# Exploring a minibinder's interface with a response regulator

The target is a response regulator receiver domain-containing protein from Tranquillimonas alkanivorans.

Target sequence: MGICRSVVIVEDNVLIALDLADHCEELGLHVMAVAHSAAQARERFAGLRPDAVLSDLELGAGPDGADAVRELRAELPEIRVVFITAATRRASLERMMALRPDAVLRKPVRRAELAEALGVTLLRPSR

Starting binder sequence: MYDVEAESGDGYVRIRISRKTLRKLLRKNGSELNKKLSSVDMKIKDGYVYLEMTKSEFEDFAKDL

Backbone model:
């Protein structure tokens, strides 16, 4: 049973990806890779063994965050899955929930919510 | 302190930019810069963002600076 130390991020909005990376690093986590689409996730995460994936559900046109996570879980069945979502389509939510994520957070994501979702103890008072 | 560094070779341009500066650019340039950046290789480390792109992609990126 491992402590979460490393993450990968799937998020098509670069500002949000930077915010998530900042939150992760403030929590002491290593951000191993960032992908802006499911196709990039497949390529950039190949061979990596992160403890968790943080994924937006909506990634623009093409395969979504559920697709990216499904592929990653096929390689890493025990990976912790945290979805980060705005208000979104019901079909997308159903596909997300079928993957049995460990947590689902709404945007904007606060550091304390992310720490809880990842099972990480806060080193500073929550904001 | 230098927020942006760039070098080129092998048909690629490699850029190191501070997260603070990149955020400012994204807030001012909106979705057009986001689209350009979302297609290039990005690594986030130690307060910096490391980008690797083709020369053509760099020329498009530079228009937003």
């Amino acid at each position: 049973m491992g402590i979460c130390r490393s993450v990968v991020i799937v998020e098509d909005n670069v500002l949000i990806a930077l915010d998530l990376a900042d939150h992760c690093e403030e929590l002491g986590l290593h951000v191993m890779a960032v992908a802006h689409s499911a196709a990039q996730a497949r390529e950039r995460f190949a061979g990596l063994r992160p403890d968790a994936v943080l994924s937006d559900l909506e990634l623009g046109a093409g395969p979504d965050g559920a697709d990216a996570v499904r592929e990653l879980r096929a390689e890493l069945p025990e990976i912790r899955v945290v979805f980060i979502t705005a208000a979104t389509r019901r079909a997308s939510l159903e596909r997300m929930m079928a993957l049995r994520p460990d947590a689902v957070l709404r945007k904007p994501v606060r550091r304390a919510e992310l720490a809880e979702a990842l099972g990480v103890t806060l080193l500073r008072p929550s904001r | 302190m230098y927020d942006v560094e760039a070098e080129s070779g092998d048909g690629y341009v490699r850029i190191r930019i501070s997260r603070k500066t990149l955020r400012k650019l994204l807030r001012k340039n909106g979705s057009e810069l986001n689209k350009k950046l979302s297609s290039v290789d990005m690594k986030i480390k130690d307060g910096y963002v490391y980008l690797e792109m083709t020369k053509s992609e760099f020329e498009d990126f530079a228009k937003d600076l």

Every structure and effect described here comes from computer prediction, not measurement.

## I to A at position 44

The binder's I44, on its third strand, rests against the target's L18, A21 and V34. Should we expect improvement with alanine there?

No, expect a decline, so the starting design remains the current lead. The variant cannot be placed reliably on the target. Alanine is probably too short to cover this hydrophobic patch.

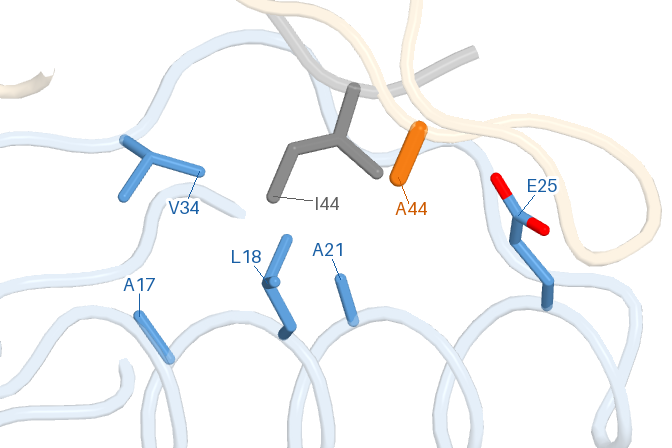
I to A at position 44, with the old side chain gray, the new one orange, and target residues A17, L18, A21, E25 and V34 blue. Only one of the repeated predictions is pictured each time, with dashes for its possible hydrogen bonds; a bond that most other predictions lack is treated as absent in the text.

## K to D at position 45

Next along the strand, the binder's K45 only grazes the target's E25. Is binding tighter or looser with aspartate?

Tighter, by prediction, and this variant becomes the current lead. D45 puts a negative charge near the negative E25, which would normally be unfavorable, so the contacts do not explain the gain.

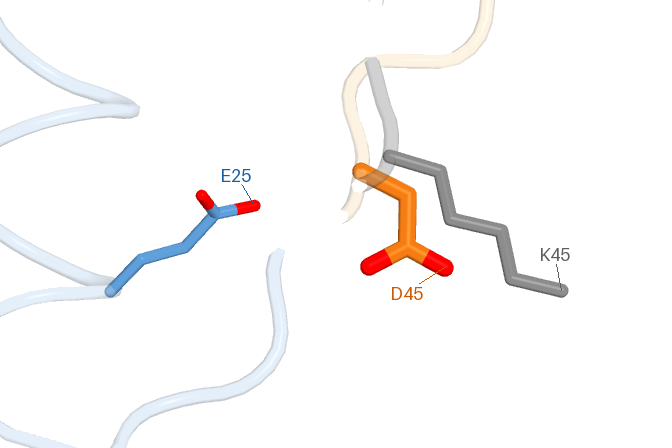
K to D at position 45, with the target's E25.

## R to Y at position 19, L to Q at 22, M to Y at 42

In the binder's first helix, R19 forms salt bridges with the target's D22 and E25, and L22 touches target L18. On the third strand, M42 meets target V14. True or false: with tyrosines at 19 and 42 and glutamine at 22, binding stays about equal?

False; predicted binding is far worse, and the variant is dropped. No dependable arrangement emerges. Lost charge pairing and disturbed packing could both contribute, but their effects cannot be separated.

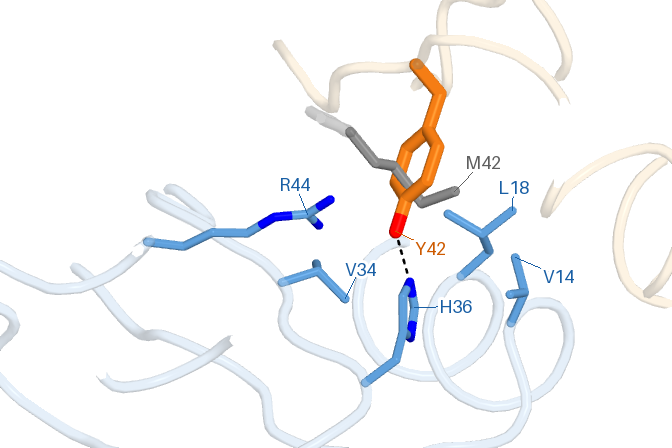
M to Y at position 42, with target residues V14, L18, V34, H36 and R44.

## E to S at position 5, S to T at 38, D to L at 41

The binder's E5 has no consistent target contact. Its S38 touches target H36 and hydrogen-bonds through its backbone to target Q40, while its D41 forms a salt bridge with target R44. Does a variant with S5, T38 and L41 hold on as well?

Yes, and it is predicted to hold even better, so all three replacements enter the current lead. S5 still lacks a steady partner, T38 keeps serine's contacts, and L41 lies against R44. Packing along arginine's long side chain may be worth more than an exposed salt bridge, though no single replacement can take the credit.

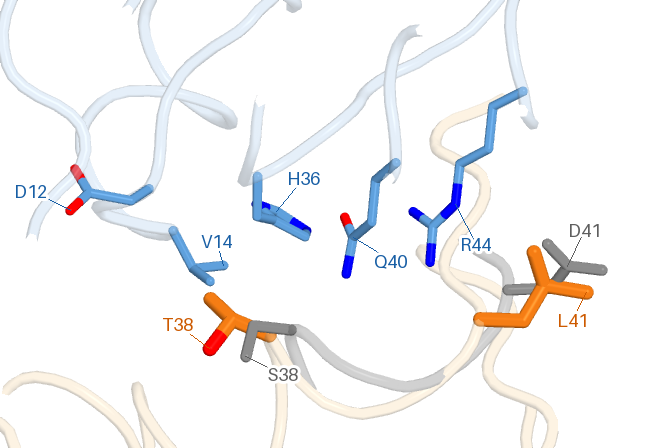
S to T at position 38 and D to L at 41, with target residues D12, V14, H36, Q40 and R44.

## L to R at position 37

L37, in the binder's second helix, sits against the target's V14. Would we expect arginine to improve the binder?

No, expect a large decline, and L37 stays. The modelled complex becomes uncertain. A long, charged side chain is presumably a poor partner for valine, which offers nothing to balance the charge.

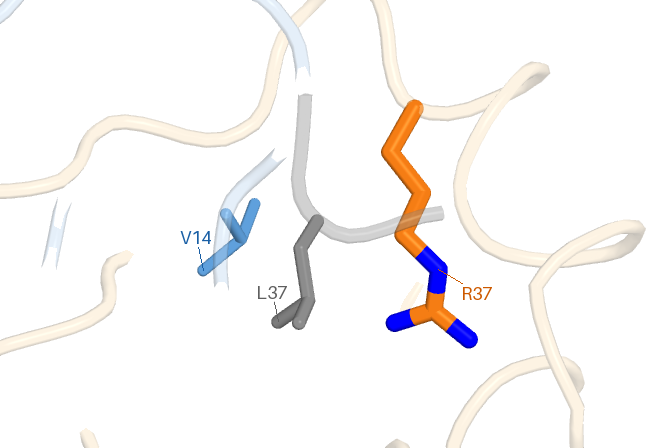
L to R at position 37, laid onto the earlier design's pose, with the target's V14.

## L to A at position 22, R to K at 23, L to F at 26

The binder's L22 touches target L18, and its L26 touches target V14 and L15. Its R23 packs against the target's L15 and L18, hydrogen-bonds to L18's backbone, and pairs with target D19 and D22. Tighter or looser with A22, K23 and F26?

Much looser in the prediction, and none is kept. Without a trustworthy bound structure the cause is unclear, but shrinking one leucine and enlarging the other might spoil the helix's fit.

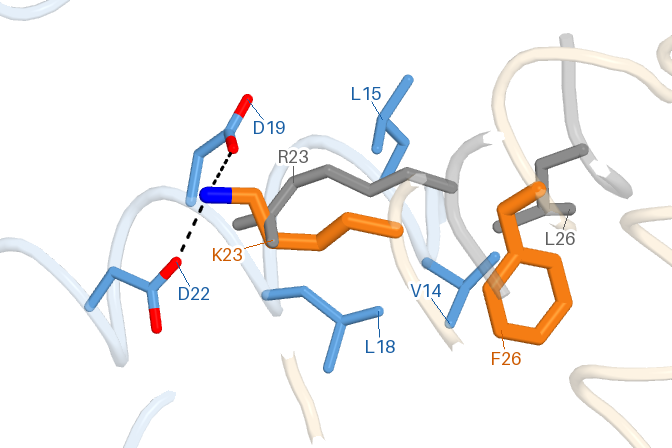
R to K at position 23 and L to F at 26, with target residues V14, L15, L18, D19 and D22.

## T to I at position 38

The binder's T38 touches target H36, and its backbone bonds to target Q40. Is it true that an isoleucine variant and the current lead bind about equally?

No, the variant is predicted to bind better and becomes the current lead. I38 keeps both contacts and also packs against the target's D12. A larger side chain that retains threonine's branching probably fills the space more fully.

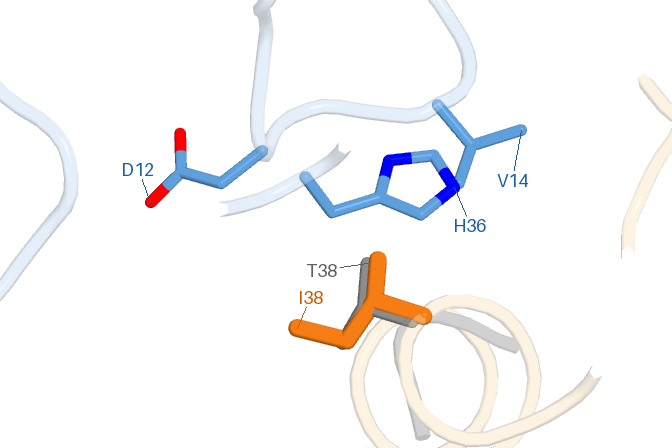
T to I at position 38, with the target's D12, V14 and H36.

## R to K at position 23

The binder's R23 combines salt bridges to target D19 and D22, packing against target L15 and L18, and a hydrogen bond to L18's backbone. Does the binder hold on as well with lysine as the only replacement?

No, it is expected to hold less well, so R23 stays. K23 preserves the salt bridges and packing, and also rests against D19, but the bond to the backbone disappears. Elsewhere, binder D45 no longer lies near target E25. Charge alone seems insufficient: arginine's broad tip can donate hydrogen bonds in more directions.

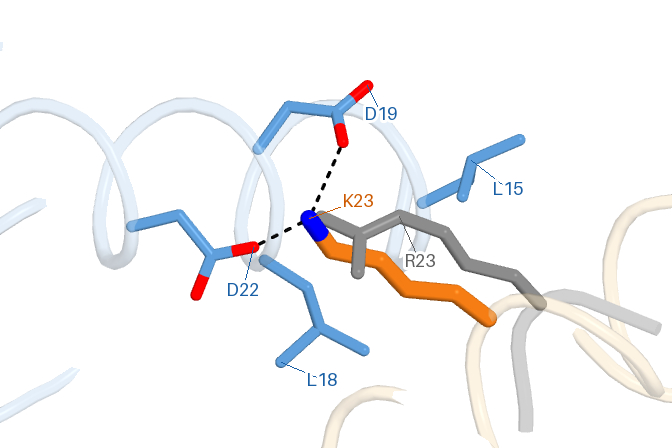
R to K at position 23, with the target's L15, L18, D19 and D22.

## I to A at position 44, in a changed background

In the current lead, I44 still covers the target's L18, A21 and V34. Should we expect alanine to help in this setting?

No, expect a steep decline, and I44 is retained. Again the prediction settles on no clear placement. Losses in both backgrounds suggest that this patch needs a substantial hydrophobic partner, even after gains elsewhere.

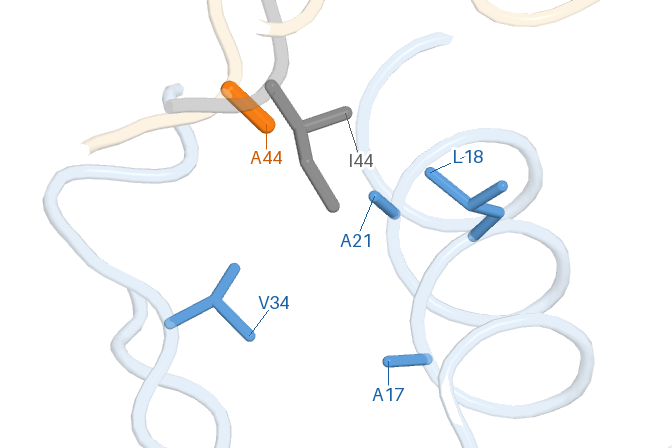
I to A at position 44, with the target's A17, L18, A21 and V34.

## L to S at position 26

The binder's L26 leans on the target's V14 and L15. Does serine make binding tighter or looser?

Far looser, as modelled, so leucine remains. S26 still touches L15 but no longer reaches V14. A small polar side chain likely leaves part of this nonpolar surface uncovered.

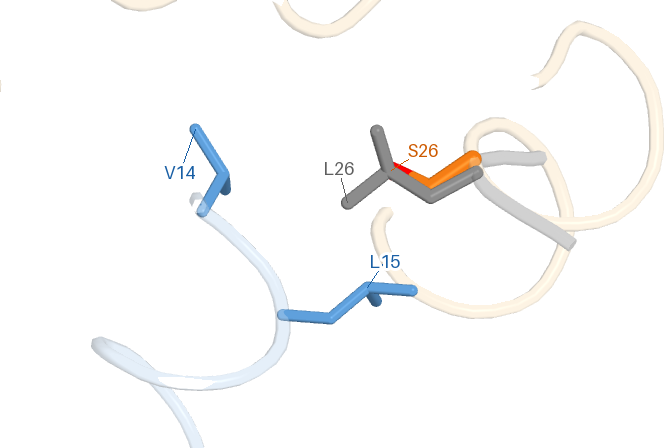
L to S at position 26, with the target's V14 and L15.

## M to W at position 42

The binder's M42 now contacts both V14 and H36 of the target. True or false: a tryptophan variant binds about as well?

False; computed binding is worse, and M42 stays. W42 loses both contacts and merely brushes target R44. The backbone bond to R44 passes from binder V40 to L41, while binder L41 gains contact with target V14 and binder I44 with target A17. The strand appears to shift around a ring too bulky for methionine's place.

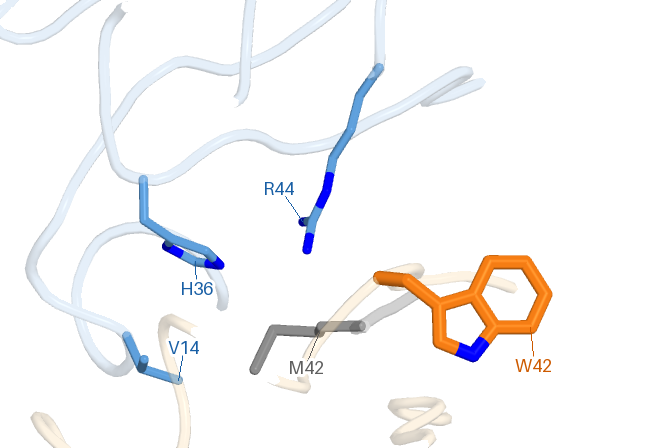
M to W at position 42, with the target's V14, H36 and R44.

## R to W at position 19

The binder's R19 pairs with the target's acidic D22 and E25. Does a tryptophan variant keep as good a hold?

No, its predicted hold is much weaker, and R19 is kept. The variant's position is too uncertain to assign contacts. Neutral tryptophan cannot form salt bridges, which probably explains the loss, although its bulk may also matter.

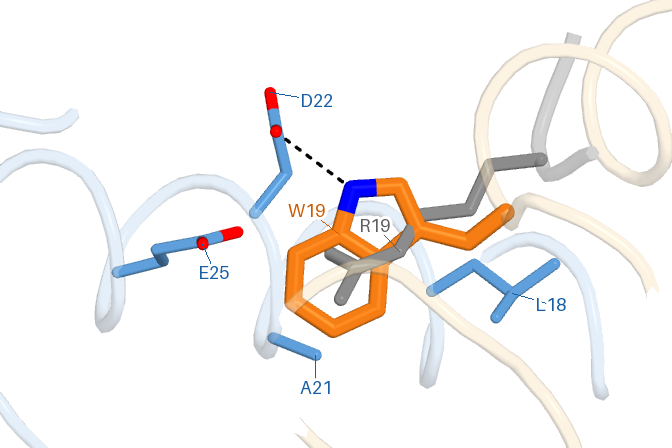
R to W at position 19, with the target's L18, A21, D22 and E25.

## L to H at position 37, I to F at 38, V to T at 40

The binder's L37 touches target V14, and its I38 touches target D12 and H36. The backbones of I38 and the binder's loop residue V40 bond to target Q40 and R44, respectively. Should we expect a gain from H37, F38 and T40?

No, expect a large decline, leaving the current lead unchanged. No convincing complex is predicted. Losing L37 is a plausible cause, given the arginine result there, but either other replacement could contribute.

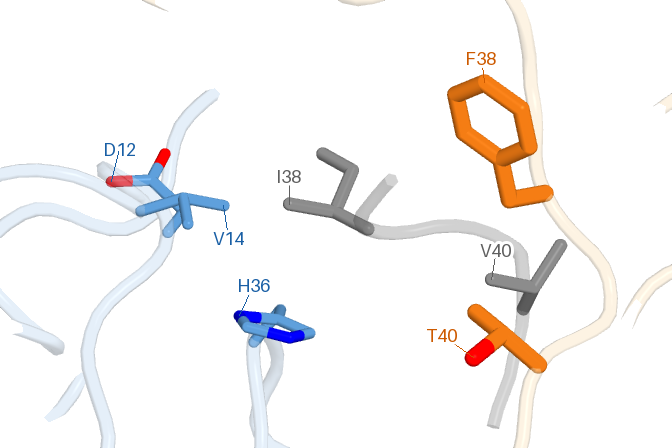
I to F at position 38 and V to T at 40, laid onto the earlier design's pose, with target residues D12, V14 and H36.

## R to L at position 19, L to D at 22, R to I at 23

Together, the binder's R19 and R23 engage target D19, D22 and E25, while its L22 meets target L18. Is binding tighter or looser with leucine, aspartate and isoleucine at 19, 22 and 23?

Far looser, the prediction says, and the variant is set aside with its placement unresolved. Removing two positive charges and adding a negative one likely makes this helix a poor match for the acidic surface.

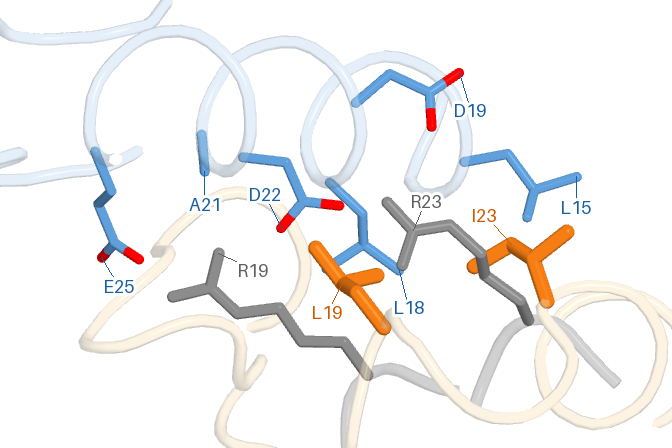
R to I at position 23 and R to L at 19, laid onto the earlier design's pose, with target residues L15, L18, D19, A21, D22 and E25.

## M to L at position 42

The binder's M42 reaches target V14 and H36. Is it true that leucine, also hydrophobic and similar in size, gives about equal binding?

No, predicted binding is far worse, so methionine remains. L42 makes no lasting target contact. The backbone bond to target R44 again moves from binder V40 to L41, binder I44 picks up target A17, and binder D46's backbone bonds to target E25. These additions do not compensate. Since leucine and tryptophan both fall short, methionine's flexible, unbranched shape probably matters more than size alone.

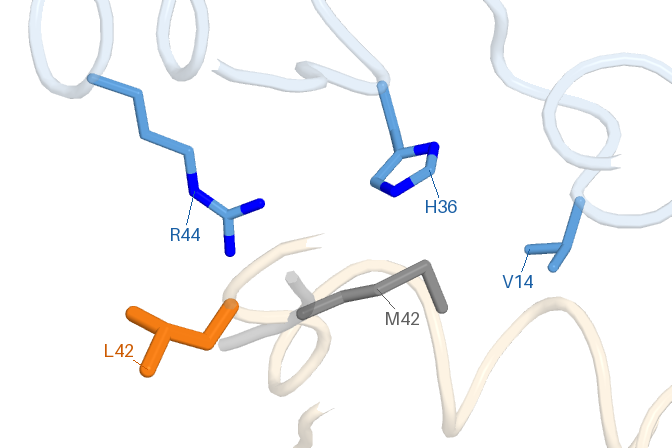
M to L at position 42, with the target's V14, H36 and R44.

## L to F at position 22, L to I at 26, N to A at 34

The binder's L22 and L26 together cover target V14, L15 and L18. Its N34 touches V14 and hydrogen-bonds to the target backbone at D12 and V14. Does the binder hold as well with F22, I26 and A34?

No, it is modelled as holding far less well, and nothing carries forward. The new contacts cannot be established. Alanine lacks asparagine's hydrogen-bonding amide, and the reshaped hydrophobic residues may fit poorly; either could be responsible.

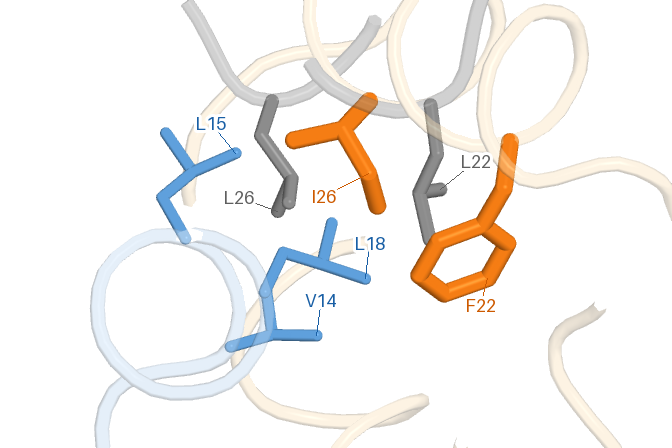
L to I at position 26 and L to F at 22, with the target's V14, L15 and L18.

## L to M at position 41

The binder's L41 lies against the target's R44. If methionine replaces it, should we expect improvement?

No, expect no meaningful change, and the current lead keeps L41. M41 packs against R44 too, suggesting that either nonpolar side chain can do this job.

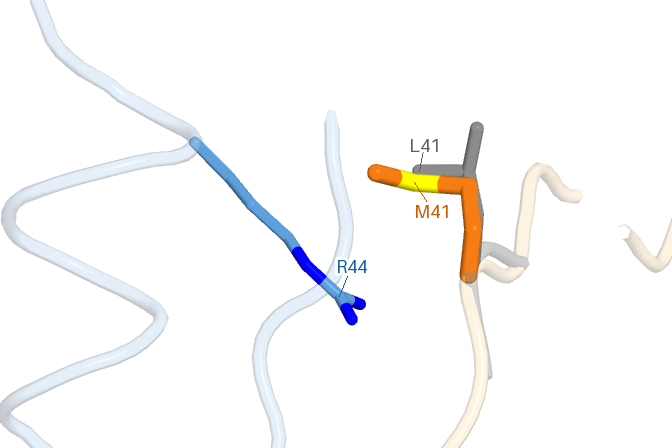
L to M at position 41, with the target's R44.

## N to S at position 34, I to S at 38, L to K at 41

The binder's N34 bonds to the target backbone at D12 and V14, its I38 contacts target D12, H36 and Q40, and its L41 meets target R44. Tighter or looser with two serines and a lysine?

Much looser by prediction, with no well-defined binding position, and the variant is discarded. The serines may be too short to maintain the side-chain contacts, and lysine may repel R44, but these effects are not isolated.

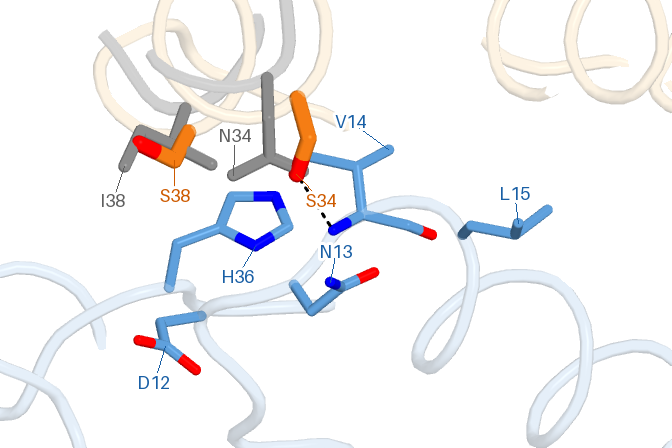
I to S at position 38 and N to S at 34, with target residues D12, N13, V14, L15 and H36.

## The resulting design

The best design overall carries E to S at position 5, S to I at 38, D to L at 41 and K to D at 45. It is predicted to bind far better than the starting design, with a confidently modelled interface.

Final binder sequence: MYDVSAESGDGYVRIRISRKTLRKLLRKNGSELNKKLISVLMKIDDGYVYLEMTKSEFEDFAKDL

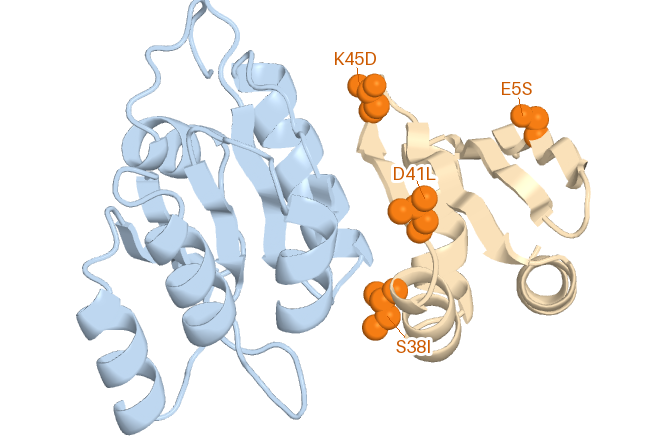
The whole final complex, with the target pale blue, the binder pale orange, and side chains that differ from the start as orange spheres.

## What does this target want from a binder?

The predictions favor well-fitted hydrophobic side chains over the target's V14, L15, L18, A21 and V34. Single replacements support keeping the binder's L26, L37, M42 and I44. Beside that patch, the target's D19, D22 and E25 are best served by binder arginines at 19 and 23, with R23 also bonding to the target backbone. The binder's L22 and hydrogen-bonding N34 look useful too, although they are only ever replaced alongside other residues.

Near the target's D12 and H36, the predictions prefer isoleucine to threonine at binder position 38. Leucine or methionine at 41 suits target R44, and aspartate at 45 is favored over lysine for reasons the contacts leave open.

The predictions argue against small side chains at binder positions 26 and 44, arginine at 37, and giving up either arginine of the first helix. Even conservative replacements, such as lysine at 23 or leucine at 42, are expected to weaken binding, so shape appears to count alongside charge and hydrophobicity.